Side-chain substitutions in a nanobody against a DUF86 protein

The target was a DUF86 domain-containing protein from Salinisphaera: MTRRPETYIYDALQAANAIEAFVVGQGYADYQESALLRSAVERQFEIIGEALNRLRQLDVELFARVRGGRQAIGLRNILIHGYASVDDAIVWATLEQDLPLMQVDLETLIASNPSDQ

The starting binder was a 124-residue nanobody: QVQLQESGGGLVQTGGSLRLSCKASGRTPSIRAMAWSRQAPGKQREFVASIAKYLDPTYYSGSVKGRFTVSRDNAKETVYLQMNDLKPEDSAVYYCAARVVSISDTTGGRTDYWGRGTQVTVSS

The site lay mainly on two helical stretches of the target, around N17 to V23 and W92 to E107, and on the loop from V24 to Q26. Numbering is sequential along each chain rather than by an antibody scheme. All structures and binding changes were predicted by computer, not measured in the lab. Each step altered the parent sequence, meaning the best design so far.

The first step combined M34T in CDR1 with D105S in CDR3. Binder M34 had grazed target V24, and D105 had made a backbone hydrogen bond to target R67. The variant was predicted to be neither stronger nor weaker, so the parent stayed. Neither new residue held a steady contact, suggesting that the old contacts were dispensable or offset by new ones elsewhere.

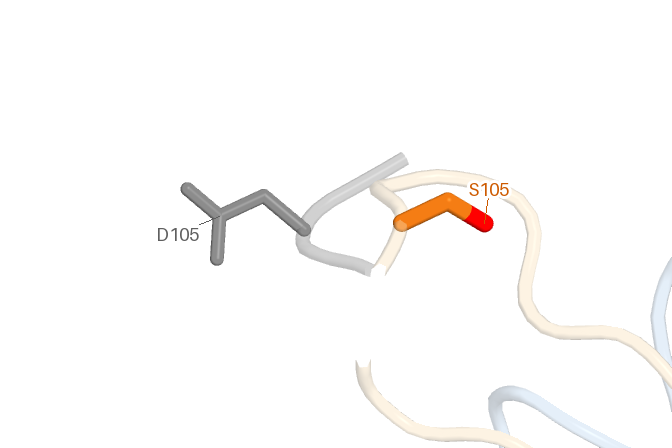
D105S, with the old binder overlaid on the new pose, the old side chain gray and the new orange; target residues, blue in close-ups, are too distant to appear. The close-ups each come from a single predicted structure, whose polar contacts are dashed; the text goes by what most predictions agree on, which may be fewer bonds.

Next came R32H in CDR1 and S50Y in CDR2. Binder R32 had lain against target E20 and formed a salt bridge with E107, while S50 hydrogen-bonded to the backbone of target A21. The pair was worth a look because it greatly impaired predicted binding, and it was discarded. The pose shifted, H32 made a hydrogen bond in place of the salt bridge, and Y50 pressed against target N17, E20 and A21. Lost charge or added bulk could have been responsible.

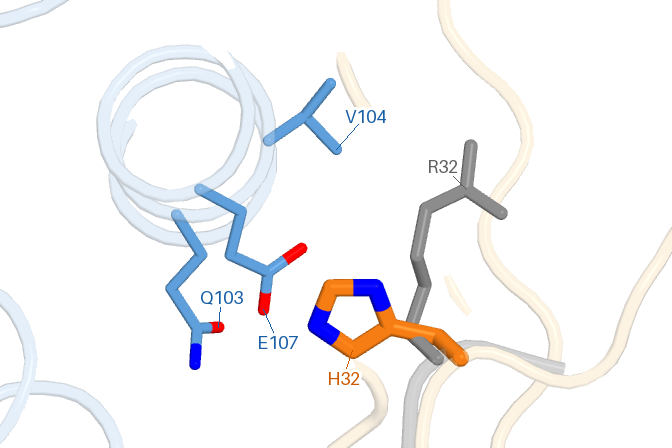
R32H near target Q103, V104 and E107, with the old binder overlaid on the new pose.

R99H changed a CDR3 arginine that lay along target E20, V23 and V24 and paired with the charge of E20. In the prediction it appeared to impair binding, and was dropped. Histidine hydrogen-bonded to E20 but lost V23. Its short polar ring may have suited this partly hydrophobic patch less well than arginine's long aliphatic stem.

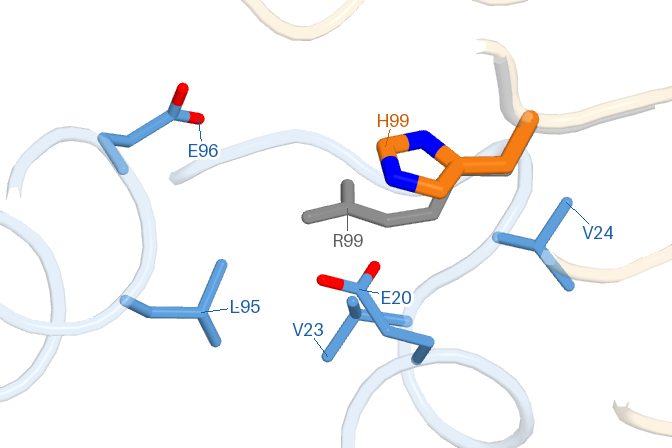
R99H beside target E20, V23 and V24.

L55G and P57F were made together in CDR2, where L55 had touched target Q14 and P57 had no steady partner. Carrying both, the binder was probably stronger by prediction, and it became the parent sequence. G55 made no lasting contact, but F57 settled against target A18 and A21. Alanines leave room for a ring to lie against a helix, a plausible source of the gain, although glycine's flexibility may also have helped.

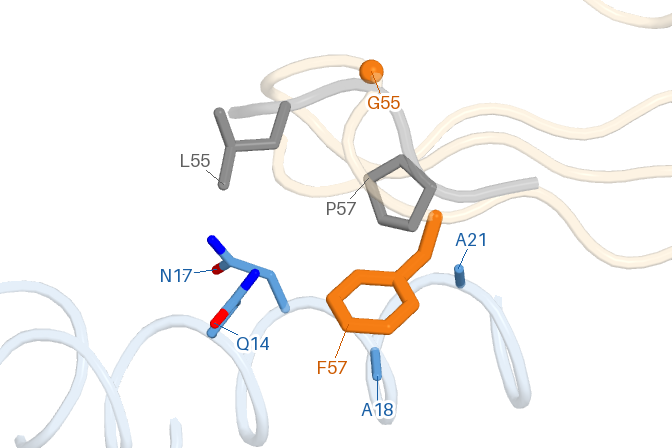
P57F and L55G beside target Q14, N17, A18 and A21.

The V101I and T107W variant altered CDR3, where V101 had rested on target P100 and T107 had brushed target L101. It was the stronger binder in the model and became the new parent. Both positions kept much the same contacts, while binder R32 gained a salt bridge to target E20 and the CDR3 backbone bonded to target R67. Larger side chains may have seated the loop better, but this step could not apportion the credit.

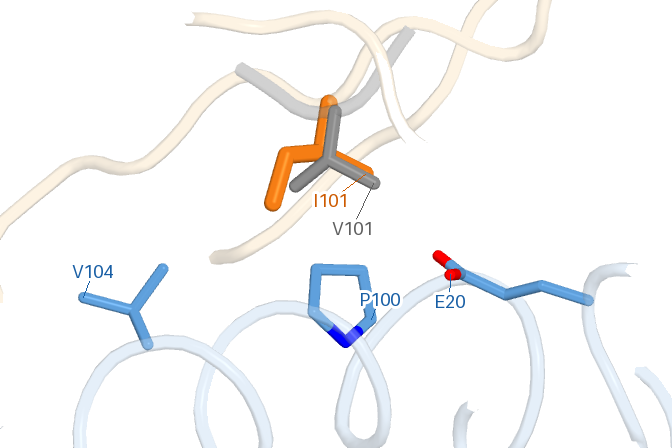
V101I with target E20, P100 and V104.

R32P and A33S followed in CDR1. Binder R32 by now bridged to both target E20 and E107 and hydrogen-bonded to N17, while A33 sat against target E20 and V24. The change greatly impaired predicted binding and was not kept. P32 had no steady contact, and S33 lost V24. Removing a positive charge between acidic residues was a likely cost, though proline's rigidity or serine's polarity could have contributed.

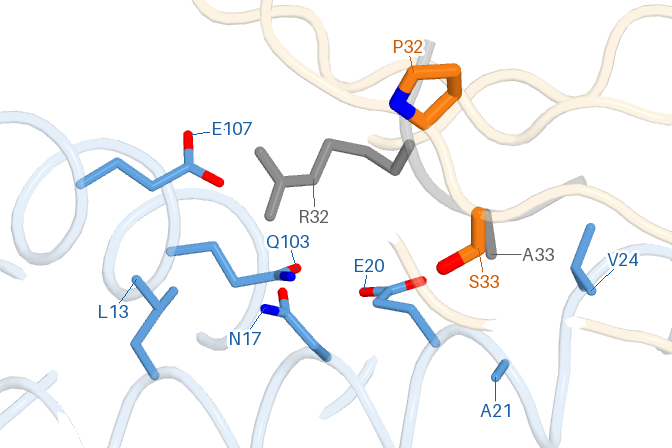
A33S and R32P near target N17, E20, V24 and E107.

R110Y replaced a CDR3 arginine that formed a salt bridge with target E96 and a hydrogen bond to the backbone of Q26. It appeared to have no real effect on predicted binding, and the parent was retained. Tyrosine instead hydrogen-bonded to target E20 and Q103 and lay against target L99 and P100. One set of contacts seemed to compensate for the other.

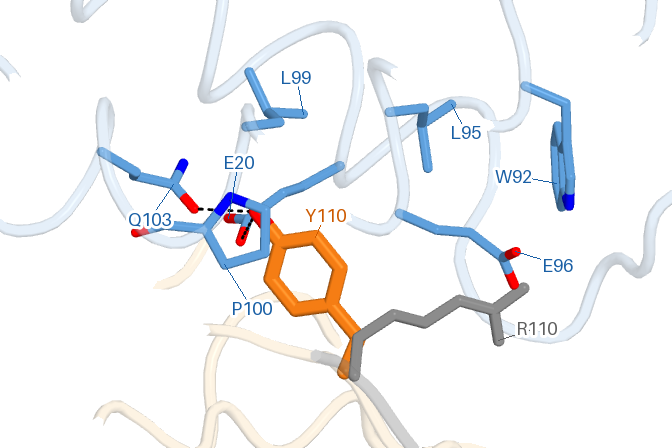
R110Y among target E20, E96, L99, P100 and Q103.

M34F was paired with G108T. Binder M34 had only skimmed target V24, whereas G108 in CDR3 shared a backbone-to-backbone hydrogen bond with target Q97. With these substitutions the binder was expected to be weaker, and they were set aside. F34 still made little contact. T108 touched target L101, but the backbone bonds to Q97 and R67 disappeared. The loop may have needed glycine's freedom, though a buried phenylalanine could also have disturbed the binder.

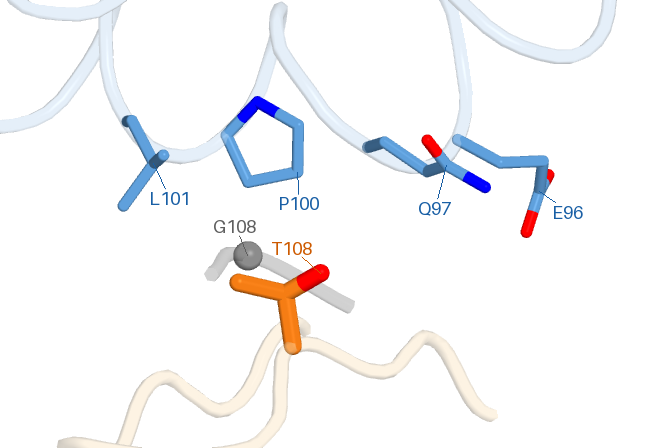
G108T near target Q97, P100 and L101.

The A33N and R99N variant changed two binder residues that both rested on target E20 and V24. It was predicted to be much the weaker binder and was abandoned. N33 hydrogen-bonded to the backbone of target N17, N99 scarcely reached E20, and binder R32 lost its hold on N17 and E20. Polar amides were probably poor replacements for the hydrocarbon covering V24.

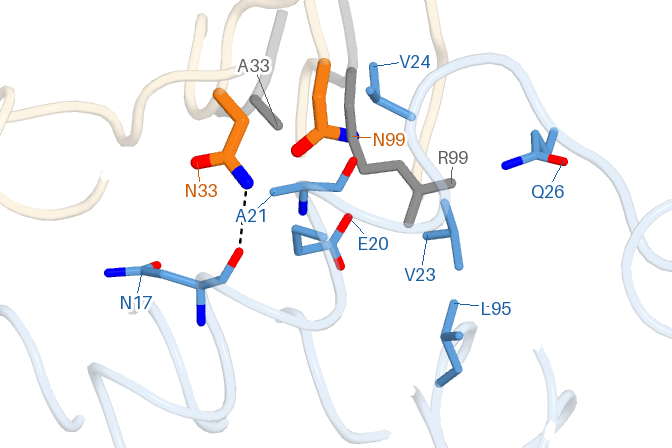
R99N and A33N near target N17, E20 and V24.

S50A and I103N came next. Binder S50 had bonded to the backbone of target A21, and I103 in CDR3 had nestled against target P100, L101 and V104. Together they severely impaired modelled binding, so neither was kept. A50 still touched A21 but lacked the hydroxyl for that bond, and N103 made no steady contact. Either the missing bond or the uncovered hydrophobic patch could have explained the loss.

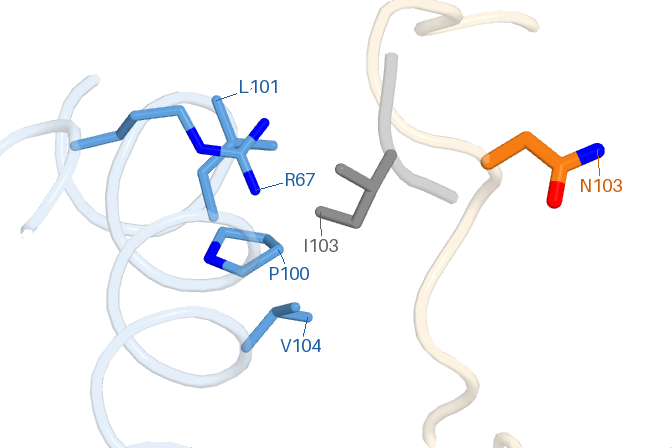
I103N near target P100, L101 and V104.

R32K, made alone, replaced the binder arginine that engaged target N17, E20, Q103 and E107. It appeared to impair predicted binding greatly, and arginine was retained. Lysine kept the salt bridge to E107 but lost the one to E20 and the hydrogen bond to N17. Charge alone was evidently insufficient, probably because arginine's broad guanidinium group can bond to several partners at once.

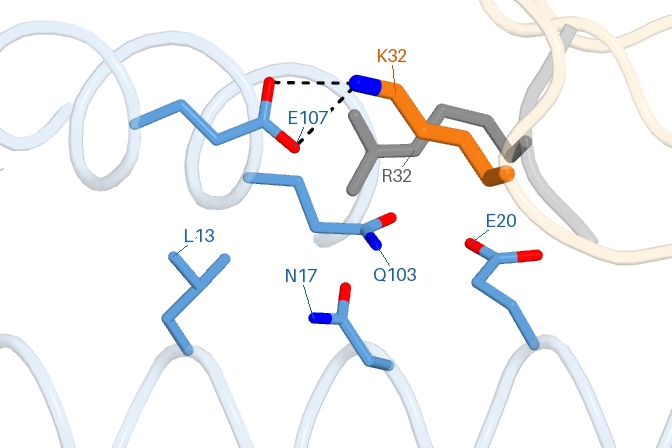
R32K among target N17, E20, Q103 and E107.

Y59V and I103V shortened a CDR2 residue lying on target F22 and the CDR3 residue covering target P100, L101 and V104. Carrying them, the binder was predicted to be little different, and the parent stood. V59 touched target A21 and F22, and V103 kept the same partners as isoleucine. Both positions seemed to tolerate a smaller hydrophobic side chain.

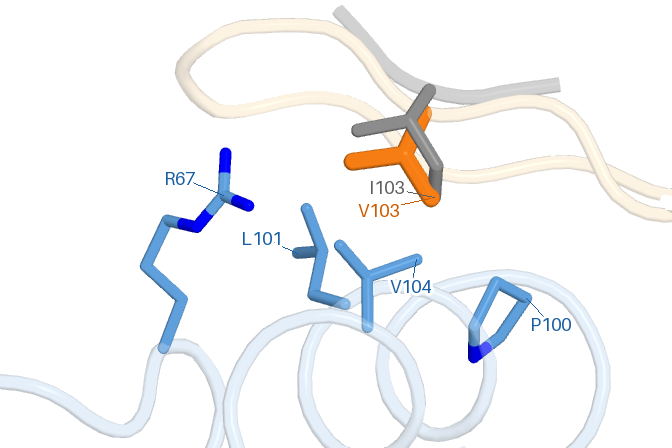
I103V against target P100, L101 and V104.

The S50D and S104M variant replaced binder serines that bonded to target A21, at its backbone, and to target R67. It was computed to be far weaker and was rejected. No reliable pose emerged, so the new contacts could not be read. Burying a negative charge beside a backbone carbonyl would be costly, but the methionine could not be excluded as a cause.

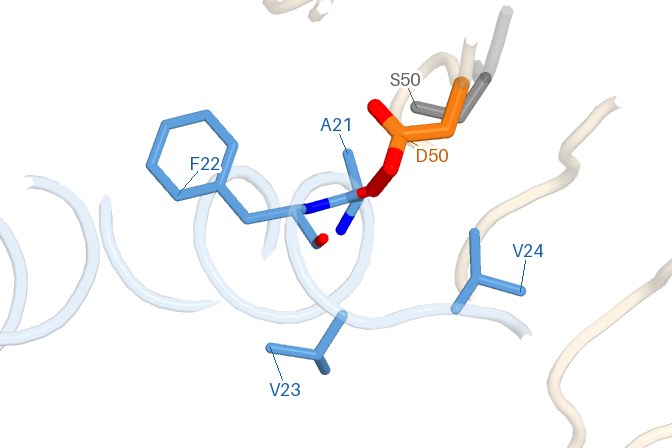
S50D near target A21, F22, V23 and V24.

I101V restored valine at the binder position resting on target P100. It was worth a look because it impaired predicted binding with tryptophan still at binder position 107, and isoleucine stayed. Valine still touched P100, but the salt bridge from binder R32 to target E20 was lost. Isoleucine's extra carbon therefore seemed useful in itself, perhaps by filling the interface more snugly.

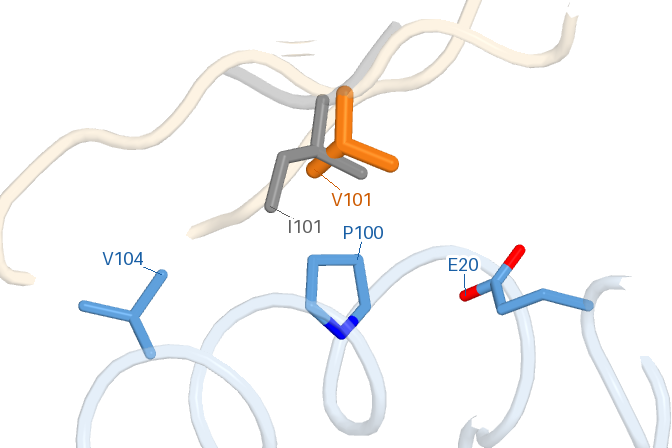
I101V with target E20, P100 and V104.

R99L replaced a binder arginine that, in this parent, lay on target E20 and V24 without its original salt bridge. It appeared to improve predicted binding and became the parent sequence. Leucine kept both contacts, while binder R110 gained a hydrogen bond to the backbone of target V23 and touched L95. Taken with the histidine and asparagine variants, this suggested that the position rewarded nonpolar packing more than charge.

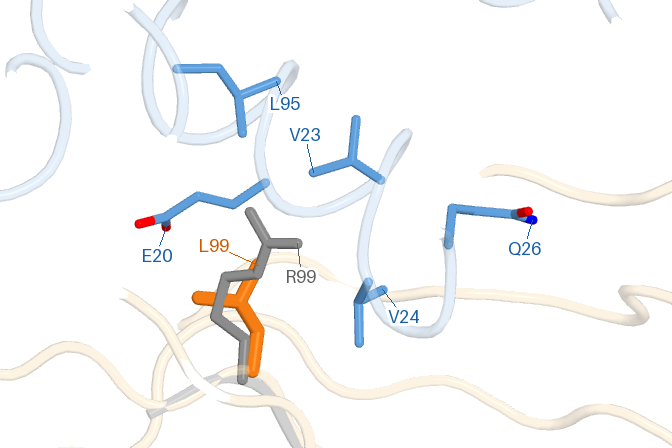
R99L beside target E20, V23 and V24.

The best design carried L55G, P57F, V101I, T107W and R99L. It was predicted to bind far better than the start, with a confidently modelled interface: QVQLQESGGGLVQTGGSLRLSCKASGRTPSIRAMAWSRQAPGKQREFVASIAKYGDFTYYSGSVKGRFTVSRDNAKETVYLQMNDLKPEDSAVYYCAALVISISDTWGGRTDYWGRGTQVTVSS

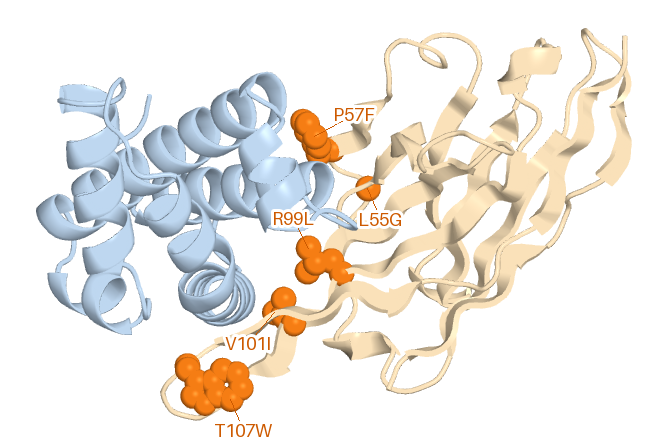
The final complex, with the target pale blue, the binder pale orange and the side chains that differ from the start as orange spheres.

For this target, the predictions favored arginine at binder position 32, reaching target N17, E20 and E107, with hydrophobic side chains around it. These were leucine at 99 over target E20 and V24, isoleucine at 101 on target P100, and isoleucine or valine at 103 on target P100, L101 and V104. Phenylalanine at 57 covered target A18, A21 and F22, though it was only tested together with G55. Small residues at binder positions 33, 50 and 108 looked worth preserving, especially the serine bonded to target A21, but that evidence also came from paired substitutions. Binder positions 59 and 110 were more forgiving. The predictions argued against replacing R32, even with lysine, against short polar side chains on the hydrophobic patches, and, less directly, against bulk or negative charge at position 50.